Designing a minibinder against PatD

The target is heterocyst frequency control protein PatD.

Target sequence: MVLESQQQIYLTFQQSLQSFQAVYMTDRTSKLAIQPAFQTLRQIFQQQILTLDLDSLDPIEAAKVQSYHTEMNRQLRLMGMDTLFIQTAKQSTIANQRWEQVNDRLNTLIQYCNILLAG

Starting binder sequence: MSKLDKKEQRKIAIKKARELVDLGEQGADKDDLLKIYDDMIEQYGFDDVISAFMYVAEYIKNN

Here is the predicted structure of the unmutated complex.
């Protein structure tokens, strides 16, 4: 779906997602580890993925890639917000539901990277 | 920007973070919550928004 020269950017982002997931699964309430790891993930997406030049792709493929970037951005922003809501949750059941939502979003983002790489 | 202005902006960011948390607990639509969250980041910067939420989390823990 993307040029071979662009594949490394998606691999880098996917590896960052997996690294965040590892931190998150180890200590999902840690202020010291989770927020810096999320900031790294956010910076890679904004600086490397959202800045990709799609003009070299066929217009139909470029539109598809842009649609994935738009949804990935939405999922990433929702993850950022959800990790903060876990910190403020009064009930453990609510915190666990939000924790599961973050994990589902991580898996979705990893899957979008797989789709983008399979072109 | 004076030290007093920065302190007042921090108070406002904390108030907005509490309001966002309350809306989330009330079951507000995720897209509505996301817009407020994104607007806070644009206005205050990512680090100051995180700090505001951590203050709210500590307040809730102690009350």
């Amino acid at each position: 779906m993307v040029l071979e020269s662009q594949q490394q950017i998606y691999l880098t982002f996917q590896q960052s997602l997996q690294s965040f997931q590892a931190v998150y699964m180890t200590d999902r309430t840690s202020k010291l580890a989770i927020q810096p790891a999320f900031q790294t993930l956010r910076q890679i997406f904004q600086q490397q993925i959202l800045t990709l030049d799609l003009d070299s792709l066929d217009p139909i493929e470029a539109a598809k890639v842009q649609s994935y970037h738009t949804e990935m951005n939405r999922q990433l922003r929702l993850m950022g917000m959800d990790t903060l809501f876990i910190q403020t949750a009064k009930q453990s059941t609510i915190a666990n539901q939000r924790w599961e939502q973050v994990n589902d979003r991580l898996n979705t983002l990893i899957q979008y990277c797989n789709i983008l790489l399979a072109g | 920007m004076s030290k007093l202005d920065k302190k007042e902006q921090r108070k406002i960011a904390i108030k907005k973070a509490r309001e966002l948390v309350d809306l989330g607990e009330q079951g507000a639509d995720k897209d509505d919550l996301l817009k407020i969250y994104d607007d806070m980041i644009e206005q205050y910067g990512f680090d100051d928004v995180i700090s505001a939420f951590m203050y709210v989390a500590e307040y809730i823990k102690n009350n």

Every structure described here, like every gain, loss or neutral effect, is computed rather than measured.

Round 1 assesses Asp38Ile, in the binder's second helix, and its predicted binding is weaker than that of the starting design, our first reference. Binder Asp38 lies against target Arg77 and forms a salt bridge with it. Isoleucine still touches the arginine but has no charge to pair with it, which probably contributes to the loss. The binder's third helix also loses contacts with target Lys31 and Phe85.

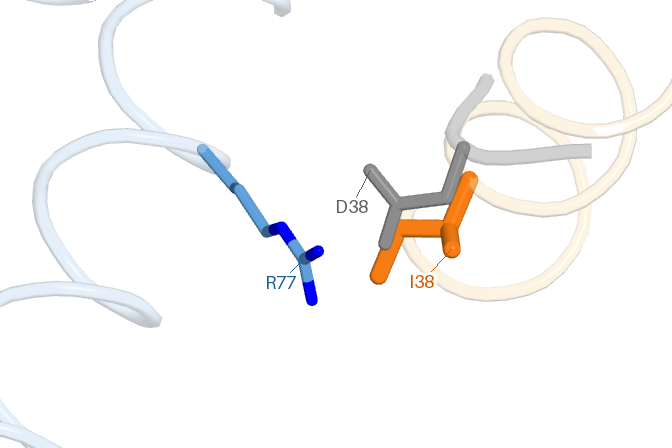
Asp38Ile beside target Arg77, with the old side chain in gray, the new one in orange and the target in blue. Throughout, dashed lines are the polar contacts of just the one model drawn; the text counts only contacts that most of the models share.

Round 2 makes Phe46Gln/Phe53Trp in the third helix, and the modelled interface is worse than that of the reference. Binder Phe46 rests against target Phe38, Gln39 and Arg42; glutamine hydrogen bonds to the latter two but gives up Phe38. Binder Trp53 keeps target Leu84 and Phe85, reaches Thr88 and hydrogen bonds to the Leu84 backbone. The new polar bonds apparently do not make up for the altered packing, though either mutation could be responsible.

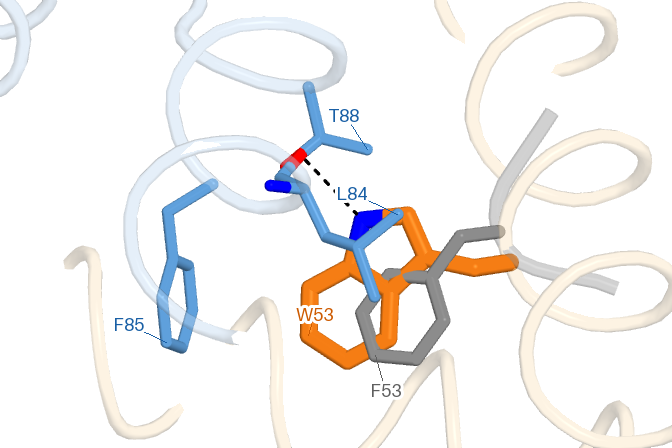
Phe53Trp with target Leu84, Phe85 and Thr88.

Carrying Asp38Glu in round 3, the binder is expected to attach less firmly. Glutamate preserves both the packing and the salt bridge with target Arg77, so charge alone seems insufficient. Binder Phe46 meanwhile loses target Phe38 and Arg42, suggesting that the extra methylene shifts how the binder sits.

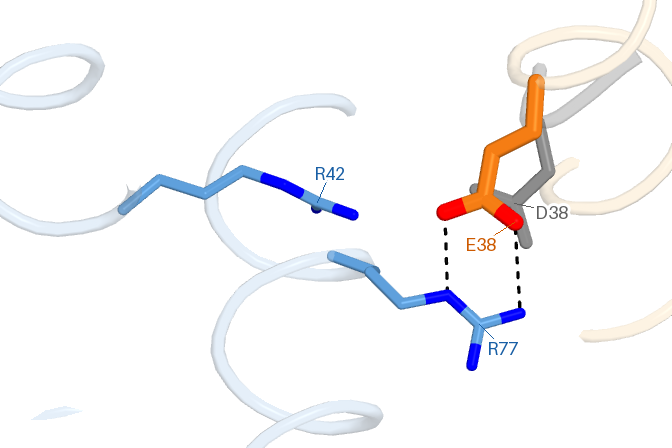
Asp38Glu with target Arg42 and Arg77.

If you make Gly24Asn in the first helix, as round 4 does, predicted binding goes up. Glycine, having no side chain, only grazes target Phe85 and Arg98. Asparagine settles against the Phe85 ring, plausibly filling unused space, and binder Lys30 is no longer close to the similarly charged target Arg105. This variant becomes the reference.

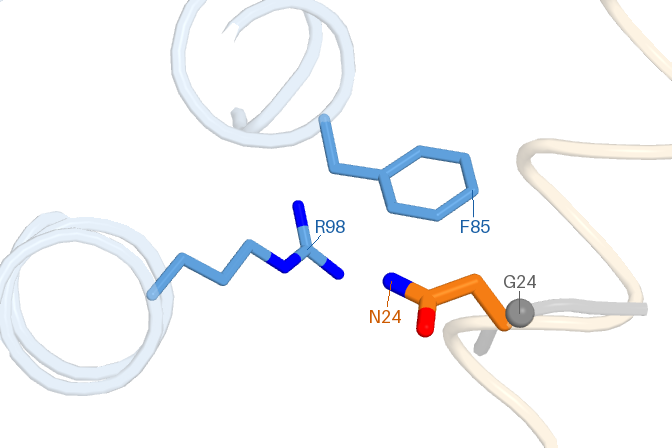
Gly24Asn with target Phe85 and Arg98.

In round 5, computed affinity after Phe53Val stands far below that of the reference. Both side chains touch target Leu84, but with valine the binder's Val21 and Leu33 lose target Phe85, and its Tyr37 loses target Leu84. The large ring at binder position 53 seems to support the hydrophobic cluster around it, so a residue's own contacts can understate its role.

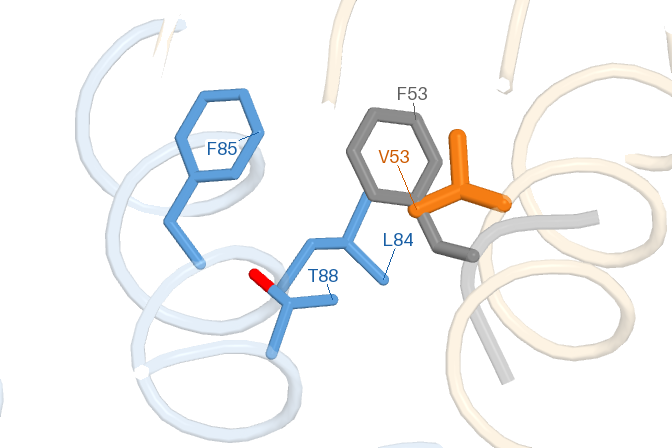
Phe53Val with target Leu84, Phe85 and Thr88.

In round 6, Leu33Gly/Tyr37Trp in the second helix greatly weakens predicted binding. Binder Leu33 covers target Met81 and Phe85, whereas glycine hardly reaches Met81. Binder Trp37 retains the tyrosine's contacts with target Met81 and Leu84 and adds Gly80. A cavity and a less stable helix are plausible costs of glycine, but we cannot separate them from the effect of the larger ring.

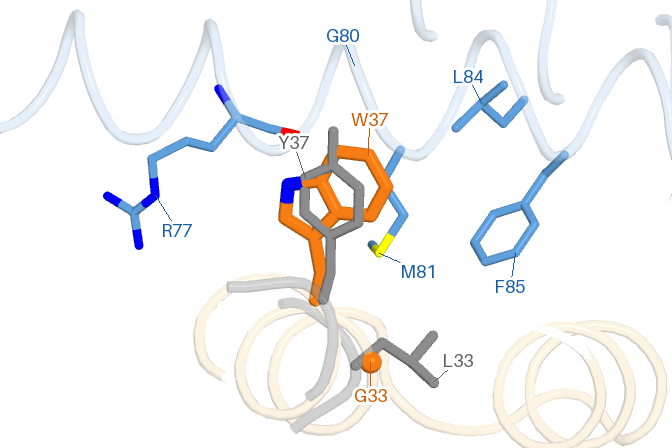
Leu33Gly/Tyr37Trp with target Arg77, Gly80, Met81, Leu84 and Phe85.

Round 7 examines Val21Ile/Ile41Gln, in the first and second helices, and modelled binding is weaker than that of the reference. Binder Ile21 touches target Phe85 and Thr88, just as valine does. Binder Ile41 only brushes target Arg42, and glutamine there makes no lasting contact. These small differences neither explain the loss nor show which mutation causes it.

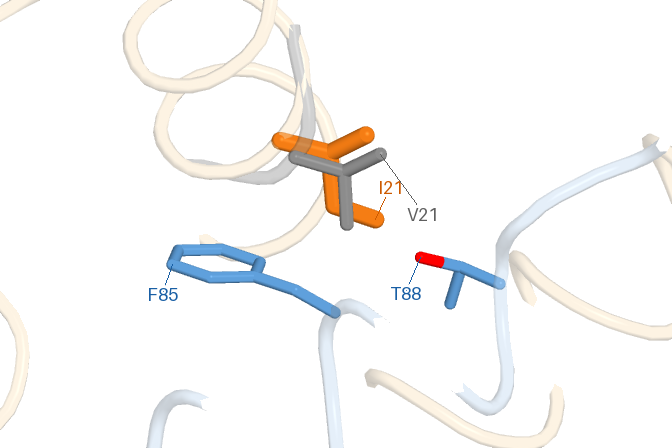
Val21Ile with target Phe85 and Thr88.

For Tyr37Val in round 8, the predicted interface is far worse than that of the reference. Binder Tyr37 spans target Met81 and Leu84, while valine reaches only Met81, and the salt bridge from binder Lys30 to target Asp82 disappears. New polar contacts from the first helix to target Lys90 and Arg98 do not compensate. A short, branched side chain probably cannot cover this stretch of the target's helix.

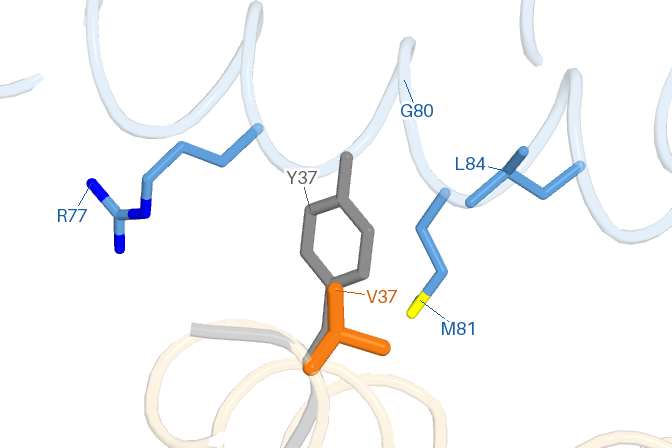
Tyr37Val with target Arg77, Gly80, Met81 and Leu84.

With Ile50Leu in its third helix, the binder of round 9 is predicted to hold the target less firmly. Isoleucine touches target Gln35 and Leu84, and leucine keeps only Gln35. The two side chains are equal in size, so shape presumably matters, although the missing Leu84 contact need not be the whole cause.

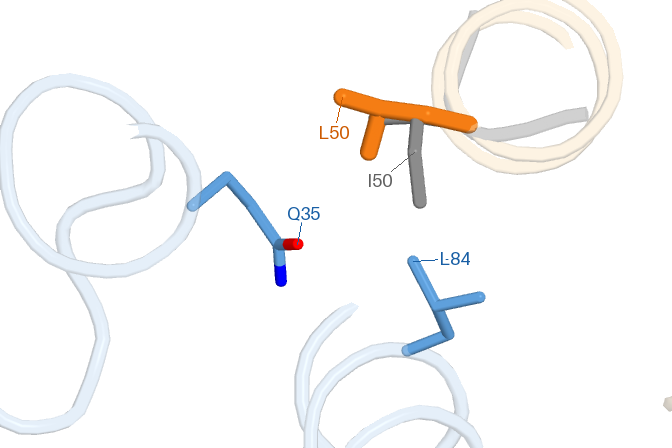
Ile50Leu with target Gln35 and Leu84.

Make Asn24Ser/Tyr37Ile, as in round 10, and computed binding goes down sharply. Binder Ser24 stays against target Phe85 and hydrogen bonds to target Arg98 through both side chain and backbone. Binder Ile37 keeps target Met81 but trades Leu84 for Phe85. The resemblance to Tyr37Val points to the lost tyrosine, though this pair does not isolate it.

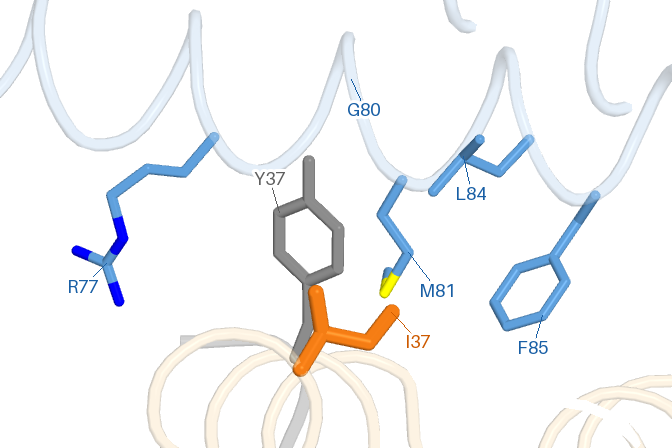
Tyr37Ile with target Arg77, Gly80, Met81, Leu84 and Phe85.

In round 11, predicted affinity after Glu58Gln, in the third helix, stands about level with that of the reference. Binder Glu58 forms a salt bridge with target Lys31 in the starting model but scarcely meets it in the current reference, and glutamine has no steady partner. That charge pair therefore seems to contribute little. The reference keeps Glu58.

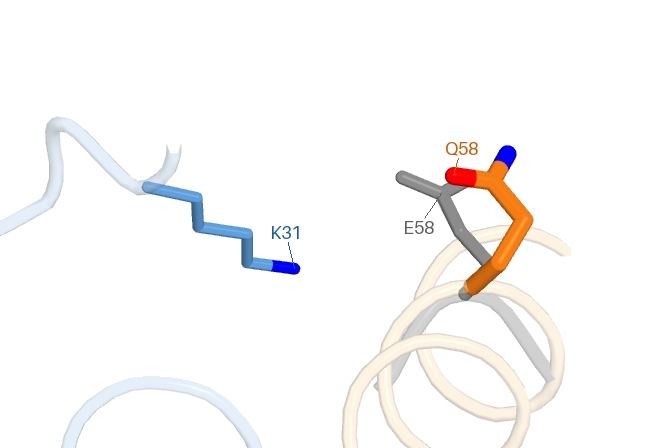
Glu58Gln with target Lys31.

In round 12, Leu20Ala in the first helix strengthens predicted binding. Alanine still touches target Phe85. Nearby, binder Asn24 gains a hydrogen bond to target Arg98, and binder Glu25 lies against target Lys90 and hydrogen bonds to its backbone. A smaller side chain may let the helix seat more closely; the same hydrogen bonds appear in rounds 8 and 11 without a gain, so they are unlikely to be the sole reason. The reference now carries Leu20Ala/Gly24Asn.

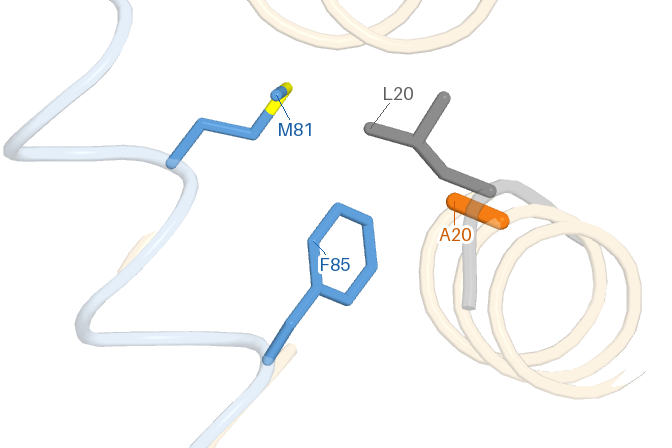
Leu20Ala with target Met81 and Phe85.

Round 13 tests Arg10Lys, earlier in the first helix, and computed binding is on par with that of the reference. Neither side chain makes a lasting contact with the target, and the positive charge is conserved, which fits a neutral result. The mutation is not carried forward.

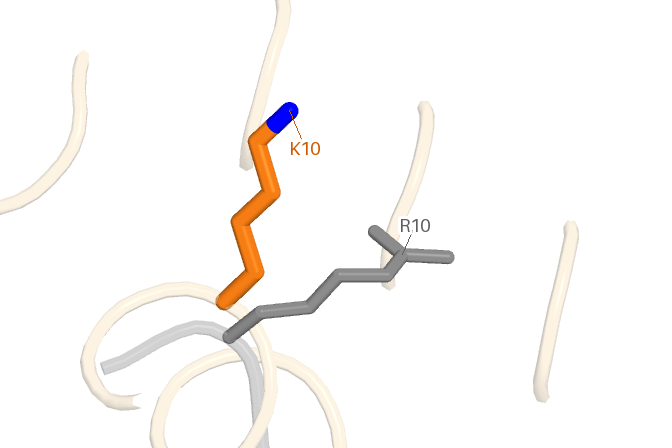
Arg10Lys, with no target residue near enough to be drawn.

With Ala20Phe in round 14, the modelled interface is far worse than that of the reference. The ring touches target Met81 as well as Phe85, but binder Phe53 loses target Phe85, and binder Glu25 loses its hydrogen bonds to target Gln91 and the Lys90 backbone. Alanine, leucine and phenylalanine fare progressively worse here, suggesting that bulk at binder position 20 crowds out better contacts.

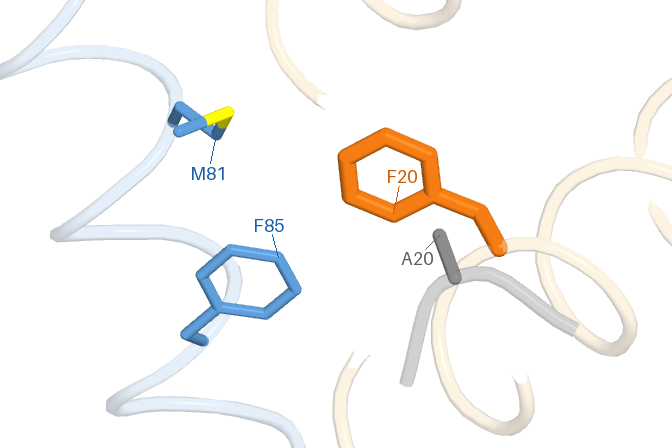
Ala20Phe with target Met81 and Phe85.

Carrying Asp38Gln in round 15, the binder is expected to attach much less firmly. Glutamine rests against target Arg77 but cannot replace the aspartate's salt bridge, and the bridge from binder Asp31 to target Arg74 also goes. Taken with the isoleucine and glutamate variants, this suggests that binder position 38 needs both a negative charge and a short reach.

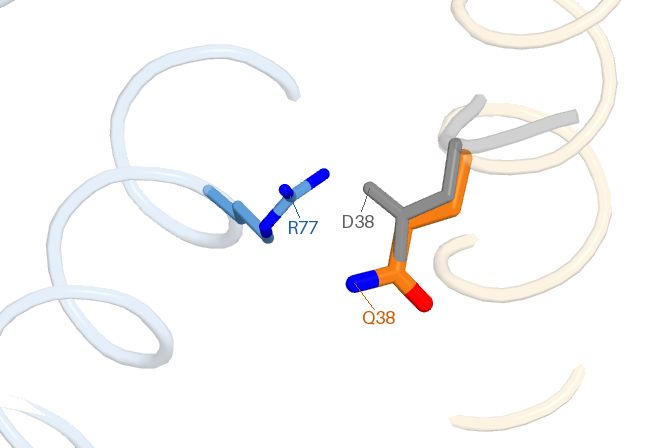
Asp38Gln with target Arg77.

If you make Asp47Thr in the third helix, as in round 16, predicted binding stays about where it is. Aspartate and threonine alike only skim target Gln39, so this position at the edge of the interface appears to tolerate the loss of its charge. The reference retains Asp47.

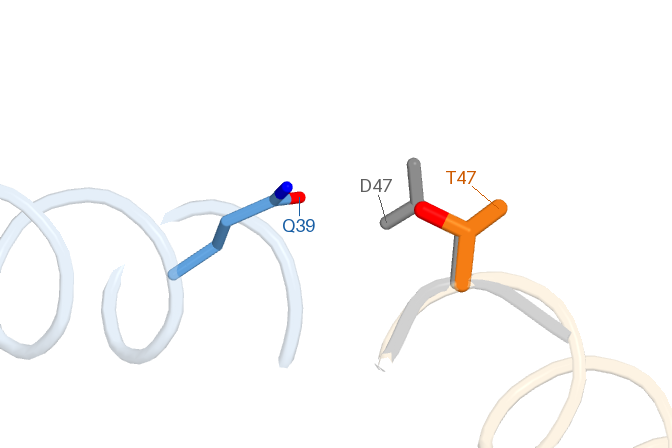
Asp47Thr with target Gln39.

In round 17, computed affinity after Lys30Asp/Ile50Val, in the second and third helices, stands above that of the reference. Binder Lys30 holds a positive charge near target Arg98 and Arg105, and aspartate turns those repulsions into salt bridges. It keeps a hydrogen bond to target Gln101 and moves its packing from target Leu78 to Met81, although it now sits near the like charge of target Asp82. Binder Val50 keeps target Gln35 and loses Leu84, as leucine does in round 9. The charge reversal is thus the likelier source of the gain, but neither mutation is tested alone. Both enter the reference.

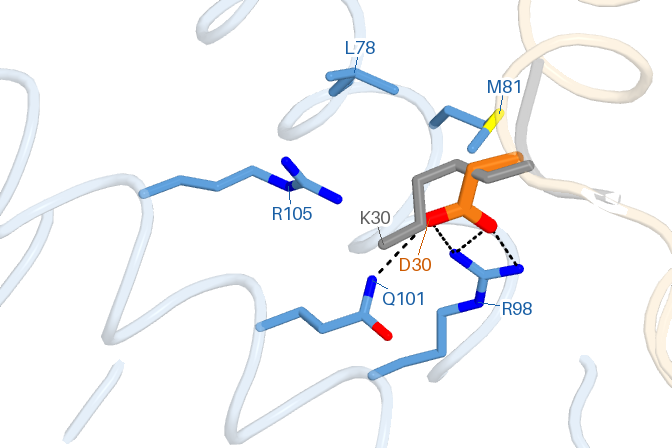
Lys30Asp with target Leu78, Met81, Arg98, Gln101 and Arg105.

In round 18, Tyr37Lys weakens modelled binding. In this reference, binder Tyr37 lies across target Arg77, Gly80, Met81 and Leu84. Lysine keeps the latter two and hydrogen bonds to the backbone of target Arg77, while binder Leu33 loses target Met81. Its long hydrocarbon stem may stand in for part of the ring without matching that broad, flat surface.

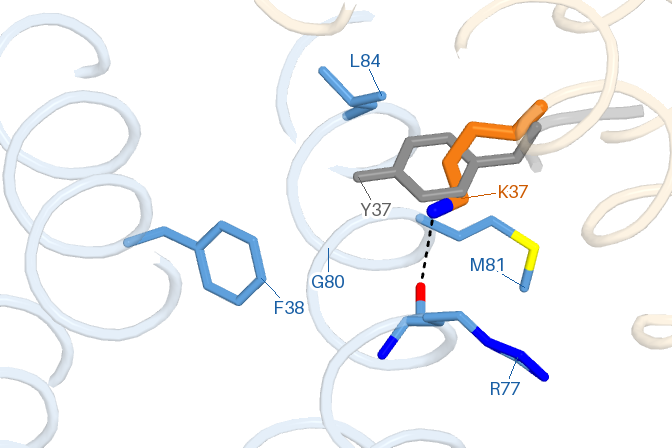
Tyr37Lys with target Phe38, Arg77, Gly80, Met81 and Leu84.

For Phe53Lys in round 19, the predicted interface is far worse than that of the reference. Binder Phe53 nestles against target Leu84 and Phe85. The lysine variant cannot be placed reliably on the target, so its contacts are unknown. A reasonable inference is that the hydrophobic cluster suffers from losing the ring, as with valine, and from having to accommodate a charge.

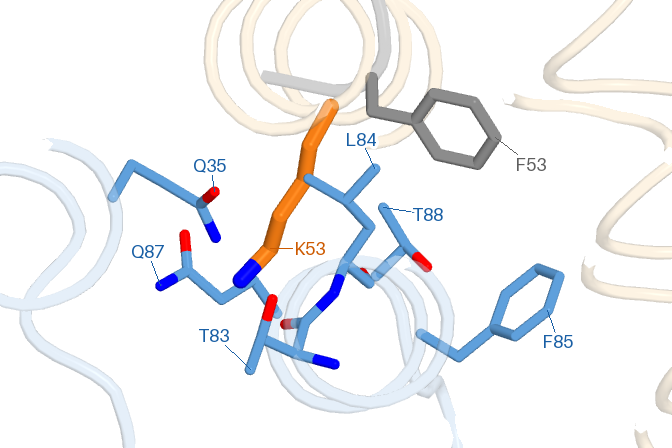
Phe53Lys laid onto the reference's pose, with target Gln35, Thr83, Leu84, Phe85, Gln87 and Thr88.

The best design overall is the reference established in round 17. It carries Leu20Ala/Gly24Asn/Lys30Asp/Ile50Val, its interface is modelled with confidence, and its predicted binding is far better than that of the starting design.

Final binder sequence: MSKLDKKEQRKIAIKKAREAVDLNEQGADDDDLLKIYDDMIEQYGFDDVVSAFMYVAEYIKNN

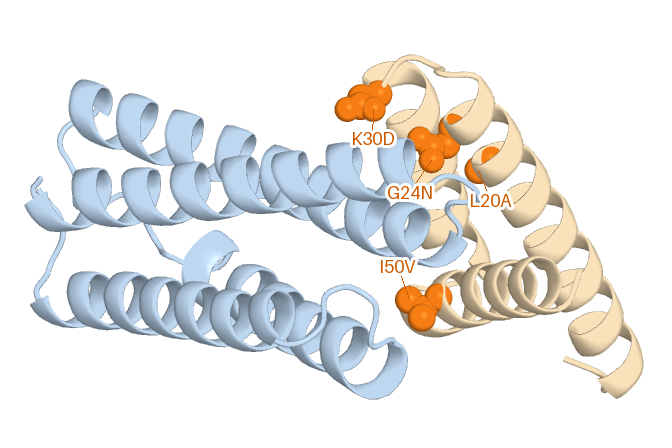
The whole final complex, with the target in pale blue, the binder in pale orange and the side chains that differ from the start as orange spheres.

The predictions favor a binder that closely covers the target's hydrophobic patch of Met81, Leu84 and Phe85. Binder Phe53 and Tyr37 are the best supported anchors, since every variant replacing either ring fares worse, and short branched substitutes are especially costly. Binder Val21 and Leu33 complete this cluster, and binder Phe46 covers a second patch around target Phe38, though these three are only ever changed in paired mutations. Beside target Phe85, size seems to need careful matching: binder position 20 does best with a small alanine, while position 24 does better with asparagine than with glycine.

Around that core, the predictions favor acidic side chains facing the target's arginines. Binder Asp38 pairs with target Arg77, and even glutamate is a poorer fit. Binder Asp30, introduced together with Val50, pairs with target Arg98 and Arg105, and binder Asp31, never itself varied, pairs with target Arg74. Binder positions 10, 47 and 58 are indifferent to the substitutions tried. The things to avoid in the binder are bulk at position 20, loss of the rings at 37 and 53, a neutral or longer side chain at 38, leucine at 50, and probably a positive charge at 30.